Q: The target is a peptidyl-prolyl cis-trans isomerase from the PACMAD clade of grasses.

Target sequence: MALSGRRRSVPLCLWLALAAATLTLTQAHEDTEAELNKITNKVFLDIQIDGKPVGRILIGLNGKAAPRTTGEKGIGKHGERLHYKGTFFTRVVTGFIIQGGDVVNNNGSGCDSIYGDKFADEDFKLHHKLGVVSMVNEVNILPDGQRKAVKDTNGSQFFITVADTPKTRGLDGQHVVFGRVISGMDVVHKIEALGNFNMAETGQKGRVLIANSGELPMSDELK

Starting minibinder: MSRRNKMTPAQQASIRREALFQLRGAKAKGNENLIEAFQEVLREVDAGTSDAEDLQAILWMLSQ

Structure prediction before any mutation:
Amino acid sequence: MALSGRRRSVPLCLWLALAAATLTLTQAHEDTEAELNKITNKVFLDIQIDGKPVGRILIGLNGKAAPRTTGEKGIGKHGERLHYKGTFFTRVVTGFIIQGGDVVNNNGSGCDSIYGDKFADEDFKLHHKLGVVSMVNEVNILPDGQRKAVKDTNGSQFFITVADTPKTRGLDGQHVVFGRVISGMDVVHKIEALGNFNMAETGQKGRVLIANSGELPMSDELK
Amino acid sequence: MSRRNKMTPAQQASIRREALFQLRGAKAKGNENLIEAFQEVLREVDAGTSDAEDLQAILWMLSQ
Repeated sequence: MALSGRRRSVPLCLWLALAAATLTLTQAHEDTEAELNKITNKVFLDIQIDGKPVGRILIGLNGKAAPRTTGEKGIGKHGERLHYKGTFFTRVVTGFIIQGGDVVNNNGSGCDSIYGDKFADEDFKLHHKLGVVSMVNEVNILPDGQRKAVKDTNGSQFFITVADTPKTRGLDGQHVVFGRVISGMDVVHKIEALGNFNMAETGQKGRVLIANSGELPMSDELK
Repeated sequence: MSRRNKMTPAQQASIRREALFQLRGAKAKGNENLIEAFQEVLREVDAGTSDAEDLQAILWMLSQ
């Protein structure tokens, strides 16, 4: 039996149509990614470690990729985006993330279901890489004592990634990326350099204070 | 906080069991990012170079 898999000639017009469809899809992908990566807002966090100022983290928000997360129904509830003055960075996992933004308990425990409004995961349009800002969600304790992240449980807590490893990329589809550090990664790494800690587990006094936060005007270059 | 191995054998066994369970799920879904992530966690568990709390936090944040 001859293999019937020999390719018959495909009309040139079919090949041209196939190539055109491929090019159109590639262009649409690039345009969508560029629009999703646009910074629509600038917010700042002024950091103190052990009462000493160490600098400013400037975060660009992805308002097109995550309009609900960055808006009043998400991290902008109470009328301000990233309104975290007086809260701590409550957890460091070295080589992975730093975590903060517990406006309820200020110790990392405020992502539980009893701590005010939760909102749905908007979409997982942006990928995790070094220096992104992403939402913390609730953890469910299963009957066997294992813990599992609960979808659609965004509160106020966020994390900043400090590396780009397989564990970092594994966060895709699990947590909503809504921003990136546009300056102050040196401050982020100063926080990471404190070593692993978790205020929710230890009850220790906060060391890393968001002494001030707010929103800055957008420049034309960032629009 | 110390950078030395901080895991007891019971902690290693528990974390390994959870990571293997999650890895099986990631493979069934064909999620290459999660497969690589859980494989990295398993290597760190076996090396004993990470704190149990860190690996547990990573497993929680990666869970489906």

A: Every structure and outcome here is a computed prediction, with nothing measured in a lab.

Q: What does E18->L + I58->L do to the binder?

A: It is predicted to bind much more weakly. In helix 3, L58 keeps the target's F96 and K167 but loses V93, while L18 in helix 1 reaches the target's Q146. The binder's E40 also loses its hydrogen bond to K167's backbone. Leucine's different branching may fit poorly, though either swap could be responsible.

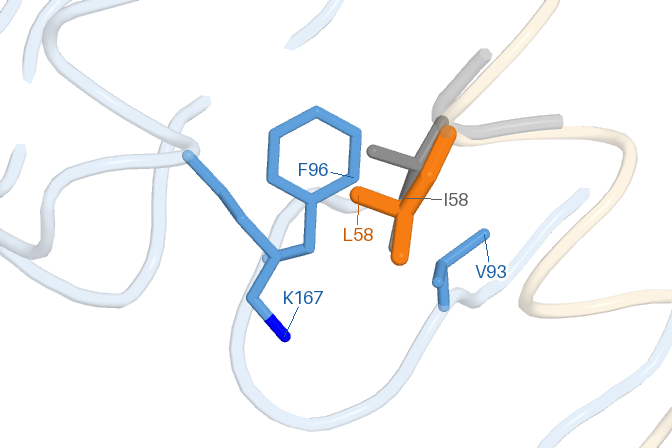
I58->L beside target V93, F96 and K167, with the old side chain gray, the new orange and target residues blue. The close-ups each come from a single predicted structure, whose polar contacts are dashed; the text goes by what most predictions agree on, which may be fewer bonds.

Q: What about A37->I + I58->T?

A: Predicted binding is about unchanged. The smaller, polar T58 loses the target's V93 and F96 but keeps K167, which I37 in helix 2 now also meets. New contacts from helix 1 to the target's Q146 and R147 may offset the losses.

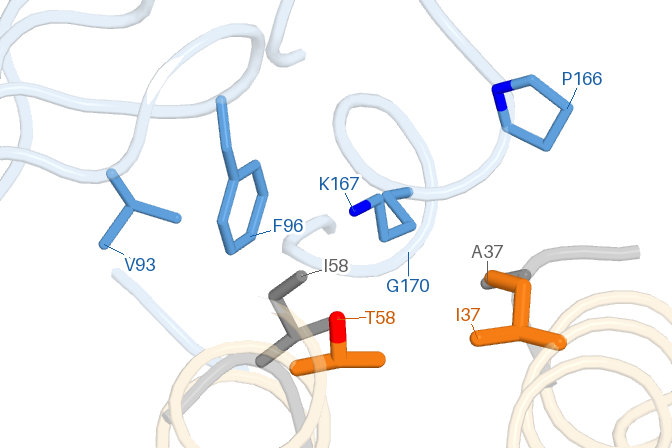
A37->I + I58->T with target V93, F96 and K167.

Q: And A57->D + S63->F?

A: This variant is predicted to bind more weakly. D57 forms a salt bridge with the target's R91, and F63, near the binder's end, meets R147 and K148, but binder D51 loses its hydrogen bond to N196. Placing a charge against the target's nonpolar V93 may also be costly.

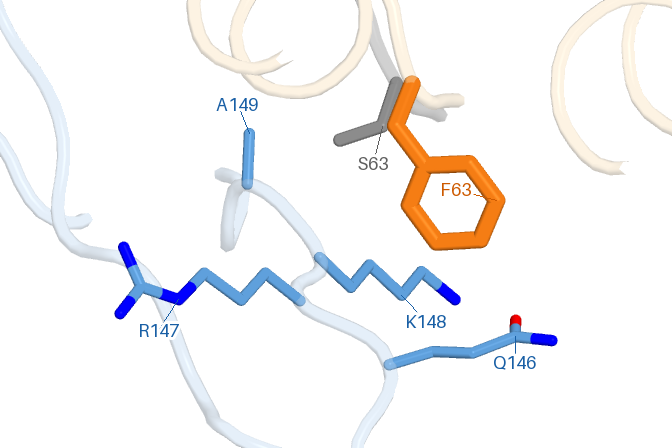
S63->F with target R147, K148 and A149.

Q: How does A57->I + I58->V fare?

A: It is predicted to bind more tightly and becomes the parent. Where alanine only grazed the target's R91, I57 rests against R91 and V93. The shorter V58 gives up V93 but keeps F96 and K167, so the two appear to share this largely nonpolar surface well.

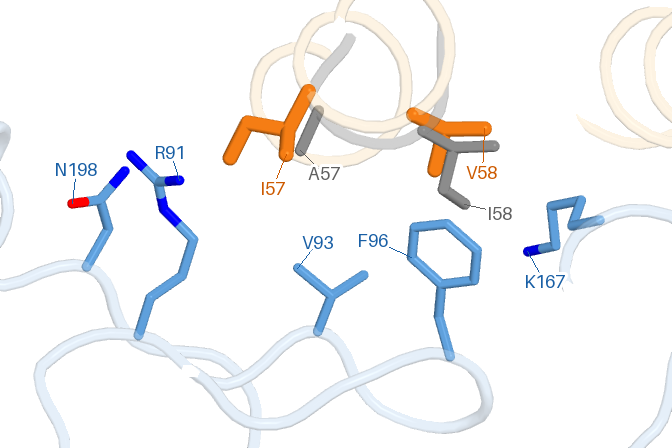
A57->I + I58->V with target R91, V93, F96 and K167.

Q: What happens with L34->Y + V58->I?

A: The prediction is much weaker binding. Y34 in helix 2 keeps the target's G170 and adds Q174, while I58 regains V93. Added contacts don't explain a loss, though the extra bulk might cause crowding.

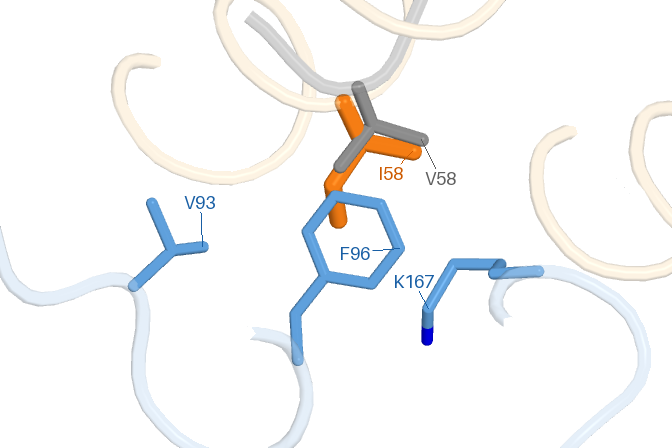
V58->I with target V93, F96 and K167.

Q: And N33->Y + L62->F?

A: This pair is expected to bind far more weakly, with no reliable placement on the target. In the parent, N33 lies against the target's R169, and L62 against G170 and L171. One or both rings may be too large there.

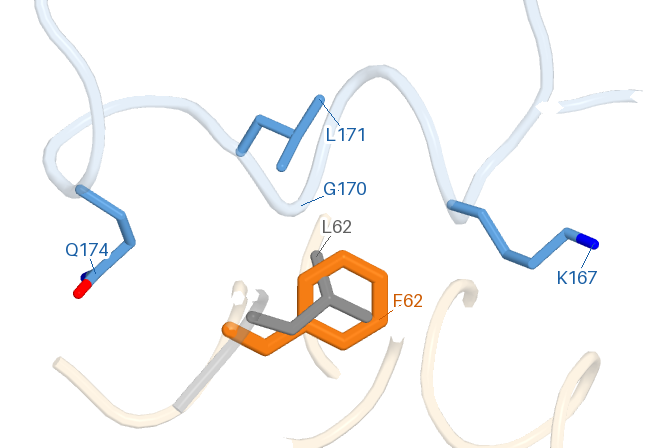
L62->F with target G170, L171 and Q174.

Q: What about L34->Y + E40->L + I57->A?

A: Predicted binding is much weaker, and the docking is uncertain. The swaps alter the contact with the target's G170, remove the side chain that hydrogen-bonds to K167's backbone, and trim the one covering R91 and V93. Their effects can't be separated.

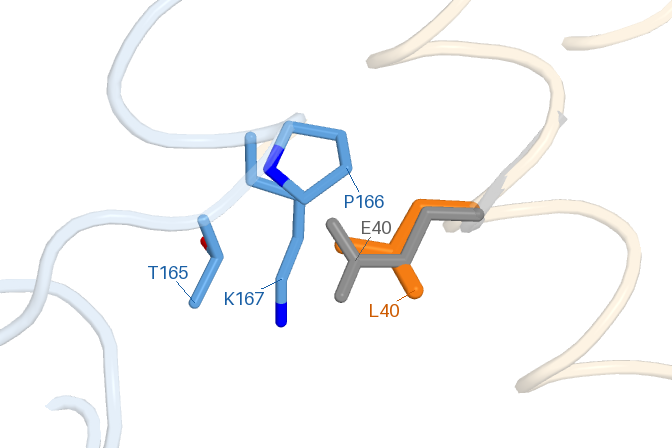
E40->L, with the variant overlaid on the parent's pose, near target P166 and K167.

Q: What does A28->E + M61->F do?

A: Tighter binding is predicted, making this the new parent. Like methionine, F61 sits among the target's F96, F159, L171 and H175, with a backbone hydrogen bond to H175. A rigid ring plausibly fills this hydrophobic pocket better. E28 in helix 1 has no lasting target contact, though it could contribute indirectly.

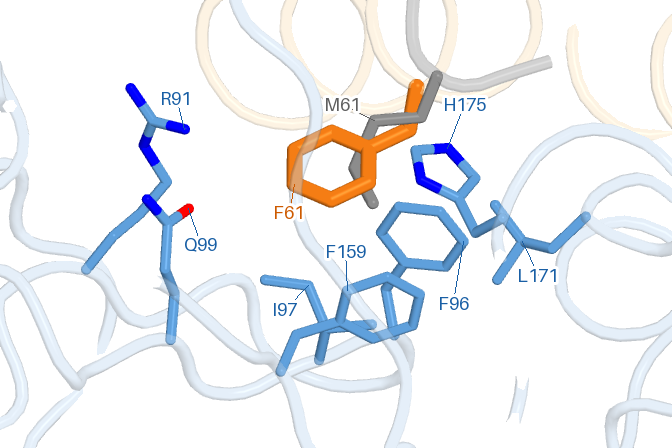
M61->F with target F96, F159, L171 and H175.

Q: How about E44->D + W60->Y + F61->T?

A: The variant is predicted to bind much more weakly. D44 preserves the salt bridge to the target's K167, and Y60 gains contacts, including a hydrogen bond to R91. T61, however, no longer reaches F159, so an underfilled pocket is a likely cause.

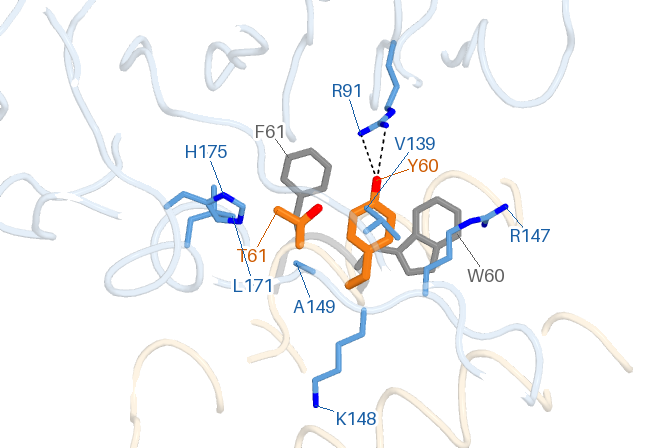
W60->Y + F61->T with target R91, R147, L171 and H175.

Q: And D54->E + V58->E?

A: Binding weakens in the prediction, despite salt bridges from E54 to the target's K167 and from E58 to R147. Position 54 loses V93 and its hydrogen bond to N196, and position 58 leaves F96. The charge pairs apparently don't repay those losses.

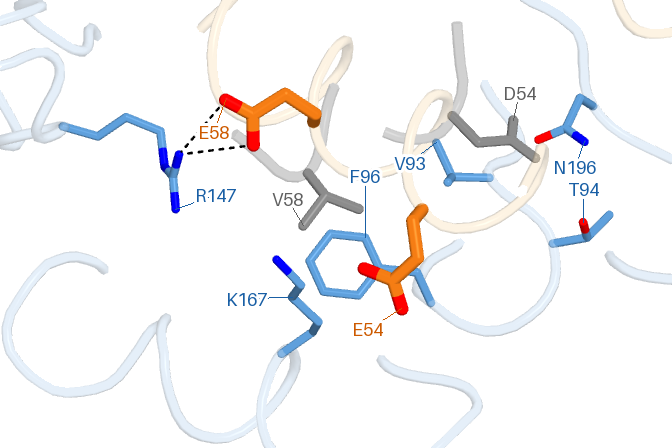
D54->E + V58->E with target V93, F96, R147 and K167.

Q: What comes of M1->A + R4->Y?

A: Predicted binding stays about the same. Both sit in the binder's opening loop and make no persistent target contact before or after.

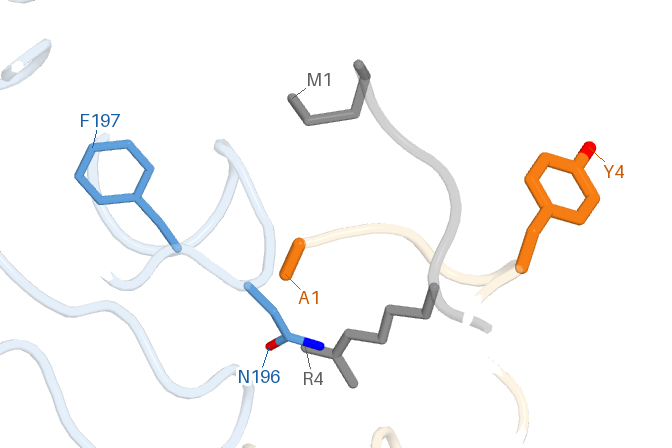
M1->A + R4->Y, with the parent overlaid on the variant's pose, near target N196 and F197.

Q: What about E40->A + D54->E + L62->N?

A: It is predicted to bind far more weakly, without a dependable pose. The swaps disturb side chains that hydrogen-bond to the target's K167 and N196, and put a polar amide where leucine covered G170 and L171. That last change may be costly, but it isn't isolated.

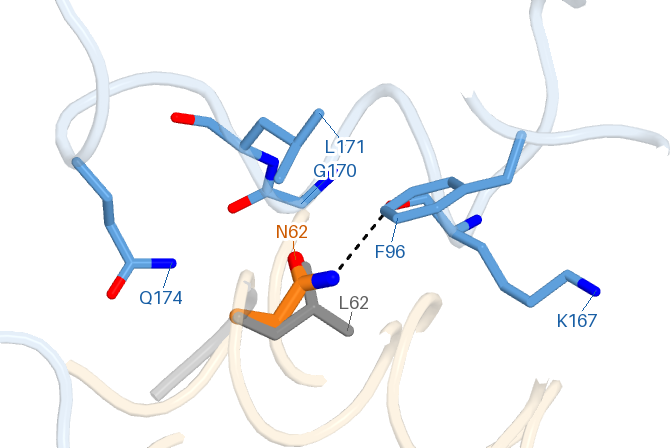
L62->N with target G170, L171 and Q174.

Q: And D54->M + W60->E?

A: There is no clear change in predicted binding. M54 still touches the target's V93 and N196 but loses the hydrogen bond. E60 keeps R147, adds a salt bridge to R91, and bonds backbone to backbone with A149. Gains and losses may cancel.

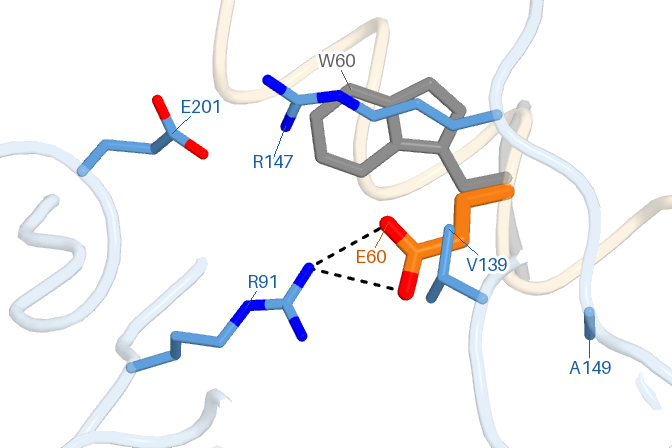
W60->E with target R91, R147 and A149.

Q: How does E40->K + I57->L fare?

A: Much weaker binding is predicted, in a different pose. K40 loses the target's P166 and K167, and L57 moves from R91 and V93 to F96 and K167. Repulsion between the two lysines could drive the shift, as could leucine's shape.

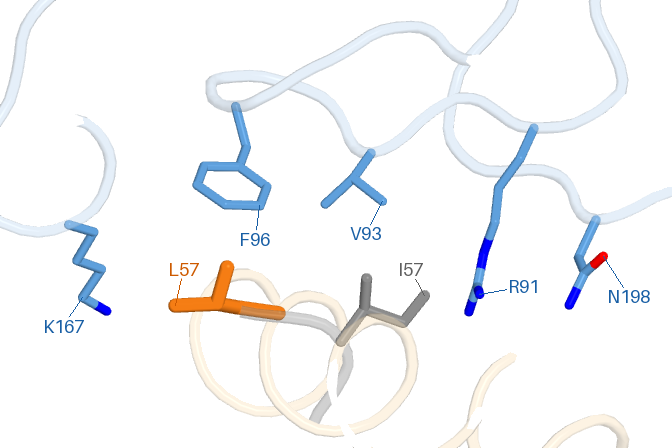
I57->L with target R91, V93, F96 and K167.

Q: What does M1->I + L62->A do?

A: It is predicted to bind more weakly. A62 only brushes the target's G170 and L171, and binder E40 loses its hydrogen bond to K167's backbone. Position 1 still has no stable contact, so losing leucine's nonpolar bulk is the likelier cause.

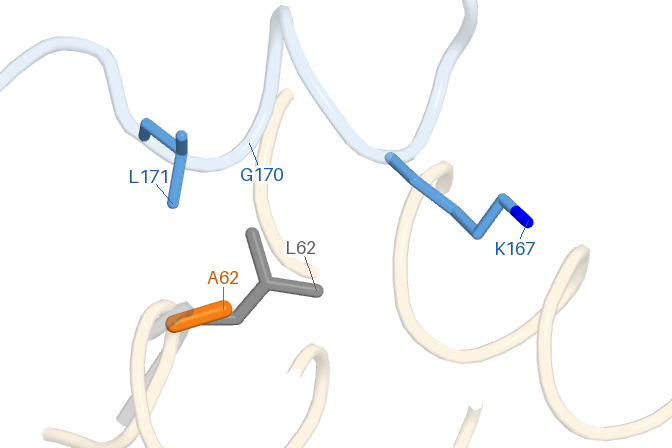
L62->A with target K167, G170 and L171.

Q: And M1->F + E40->A?

A: The variant is predicted to bind about as well as the parent. F1 finds no lasting contact, while A40 loses the hydrogen bond and just skims the target's P166 and K167. That bond therefore looks dispensable here.

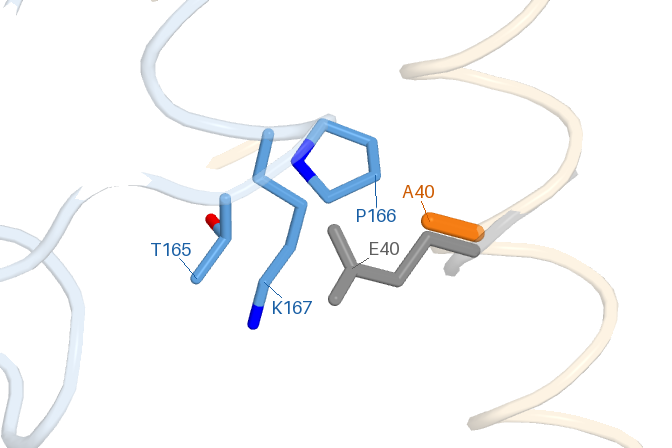
M1->F + E40->A, shown at position 40 with target P166 and K167.

Q: What about N5->P + E32->Q + S63->T?

A: This one is predicted to bind more tightly and takes over as parent. Positions 5 and 32 have no regular target contact before or after, and T63 gives up serine's contact with the target's K148 and hydrogen bond to A149. Elsewhere, binder R4 and Q64 gain hydrogen bonds to G195 and Q174, while D54 loses its bond to N196. The binder's ends may settle better, but no single swap can be credited.

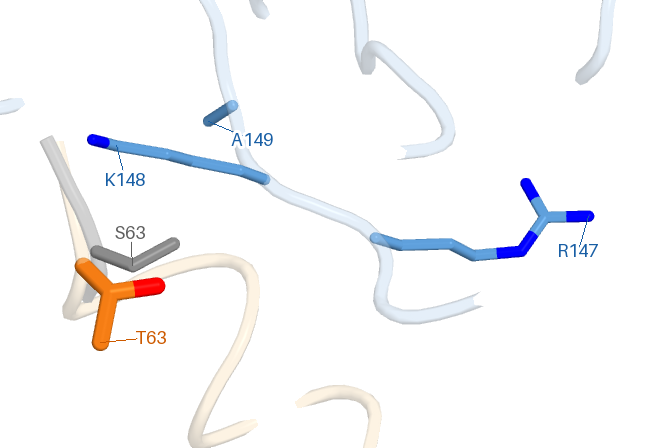
S63->T with target R147, K148 and A149.

Q: And L34->K + L62->F?

A: The prediction is far weaker binding. K34 leaves the target's G170 for Q174, and F62 spreads across G170, L171 and Q174. Binder F61 loses its contact with V136, and the R4 and Q64 hydrogen bonds disappear, although D54's returns. The ring may nudge helix 3 out of place, or L34 may be missed.

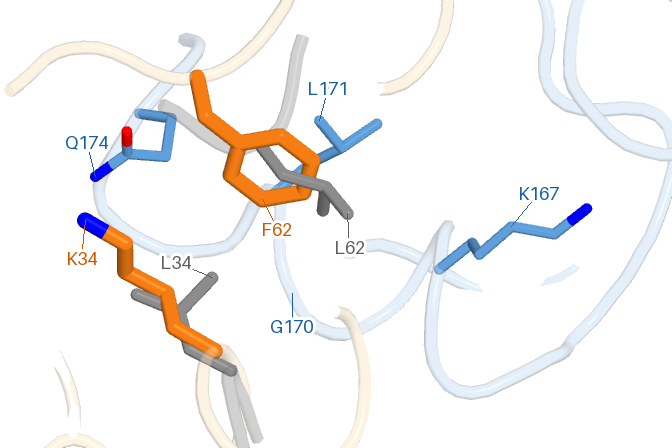
L34->K + L62->F with target G170, L171 and Q174.

Q: Which design comes out best?

A: The one carrying N5->P + A28->E + E32->Q + A57->I + I58->V + M61->F + S63->T. It is predicted to bind much more tightly than the start, with a confidently modelled interface.

Final sequence: MSRRPKMTPAQQASIRREALFQLRGAKEKGNQNLIEAFQEVLREVDAGTSDAEDLQIVLWFLTQ

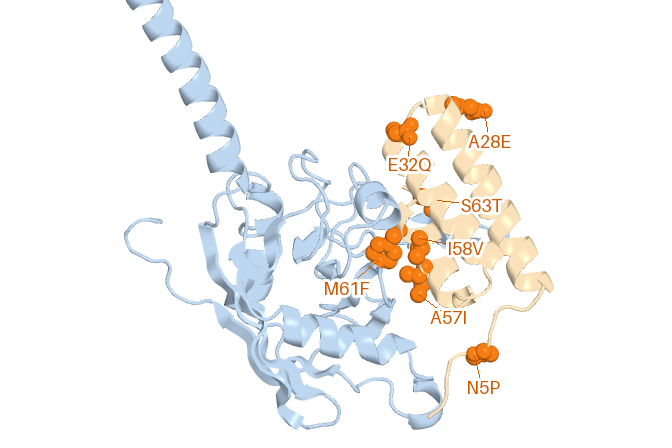
The final complex, with the target pale blue, the binder pale orange and side chains differing from the start as orange spheres.

Q: What does this target want from a binder?

A: The predictions favor well-fitted nonpolar side chains along helix 3: an aromatic F61 in the pocket of target F96, V136, F159, L171 and H175, I57 over R91 and V93, and a compact V58 against F96 and K167. They also favor leucine at binder positions 34 and 62, beside the target's G170, since every variant replacing either fares worse, though always with other swaps present.

Around this core, binder E44 pairs with the target's K167, and R4 and Q64 add hydrogen bonds. Position 1 is permissive, position 40 accepts alanine, and positions 54 and 60 tolerate methionine and glutamate together.

The predictions argue against a small polar residue at 61, rings at 34 or 62, acids at 57 or 58, leucine at either of those two, and lysine at 40, all judged from combined swaps. Extra salt bridges don't appear to make up for a poorer nonpolar fit.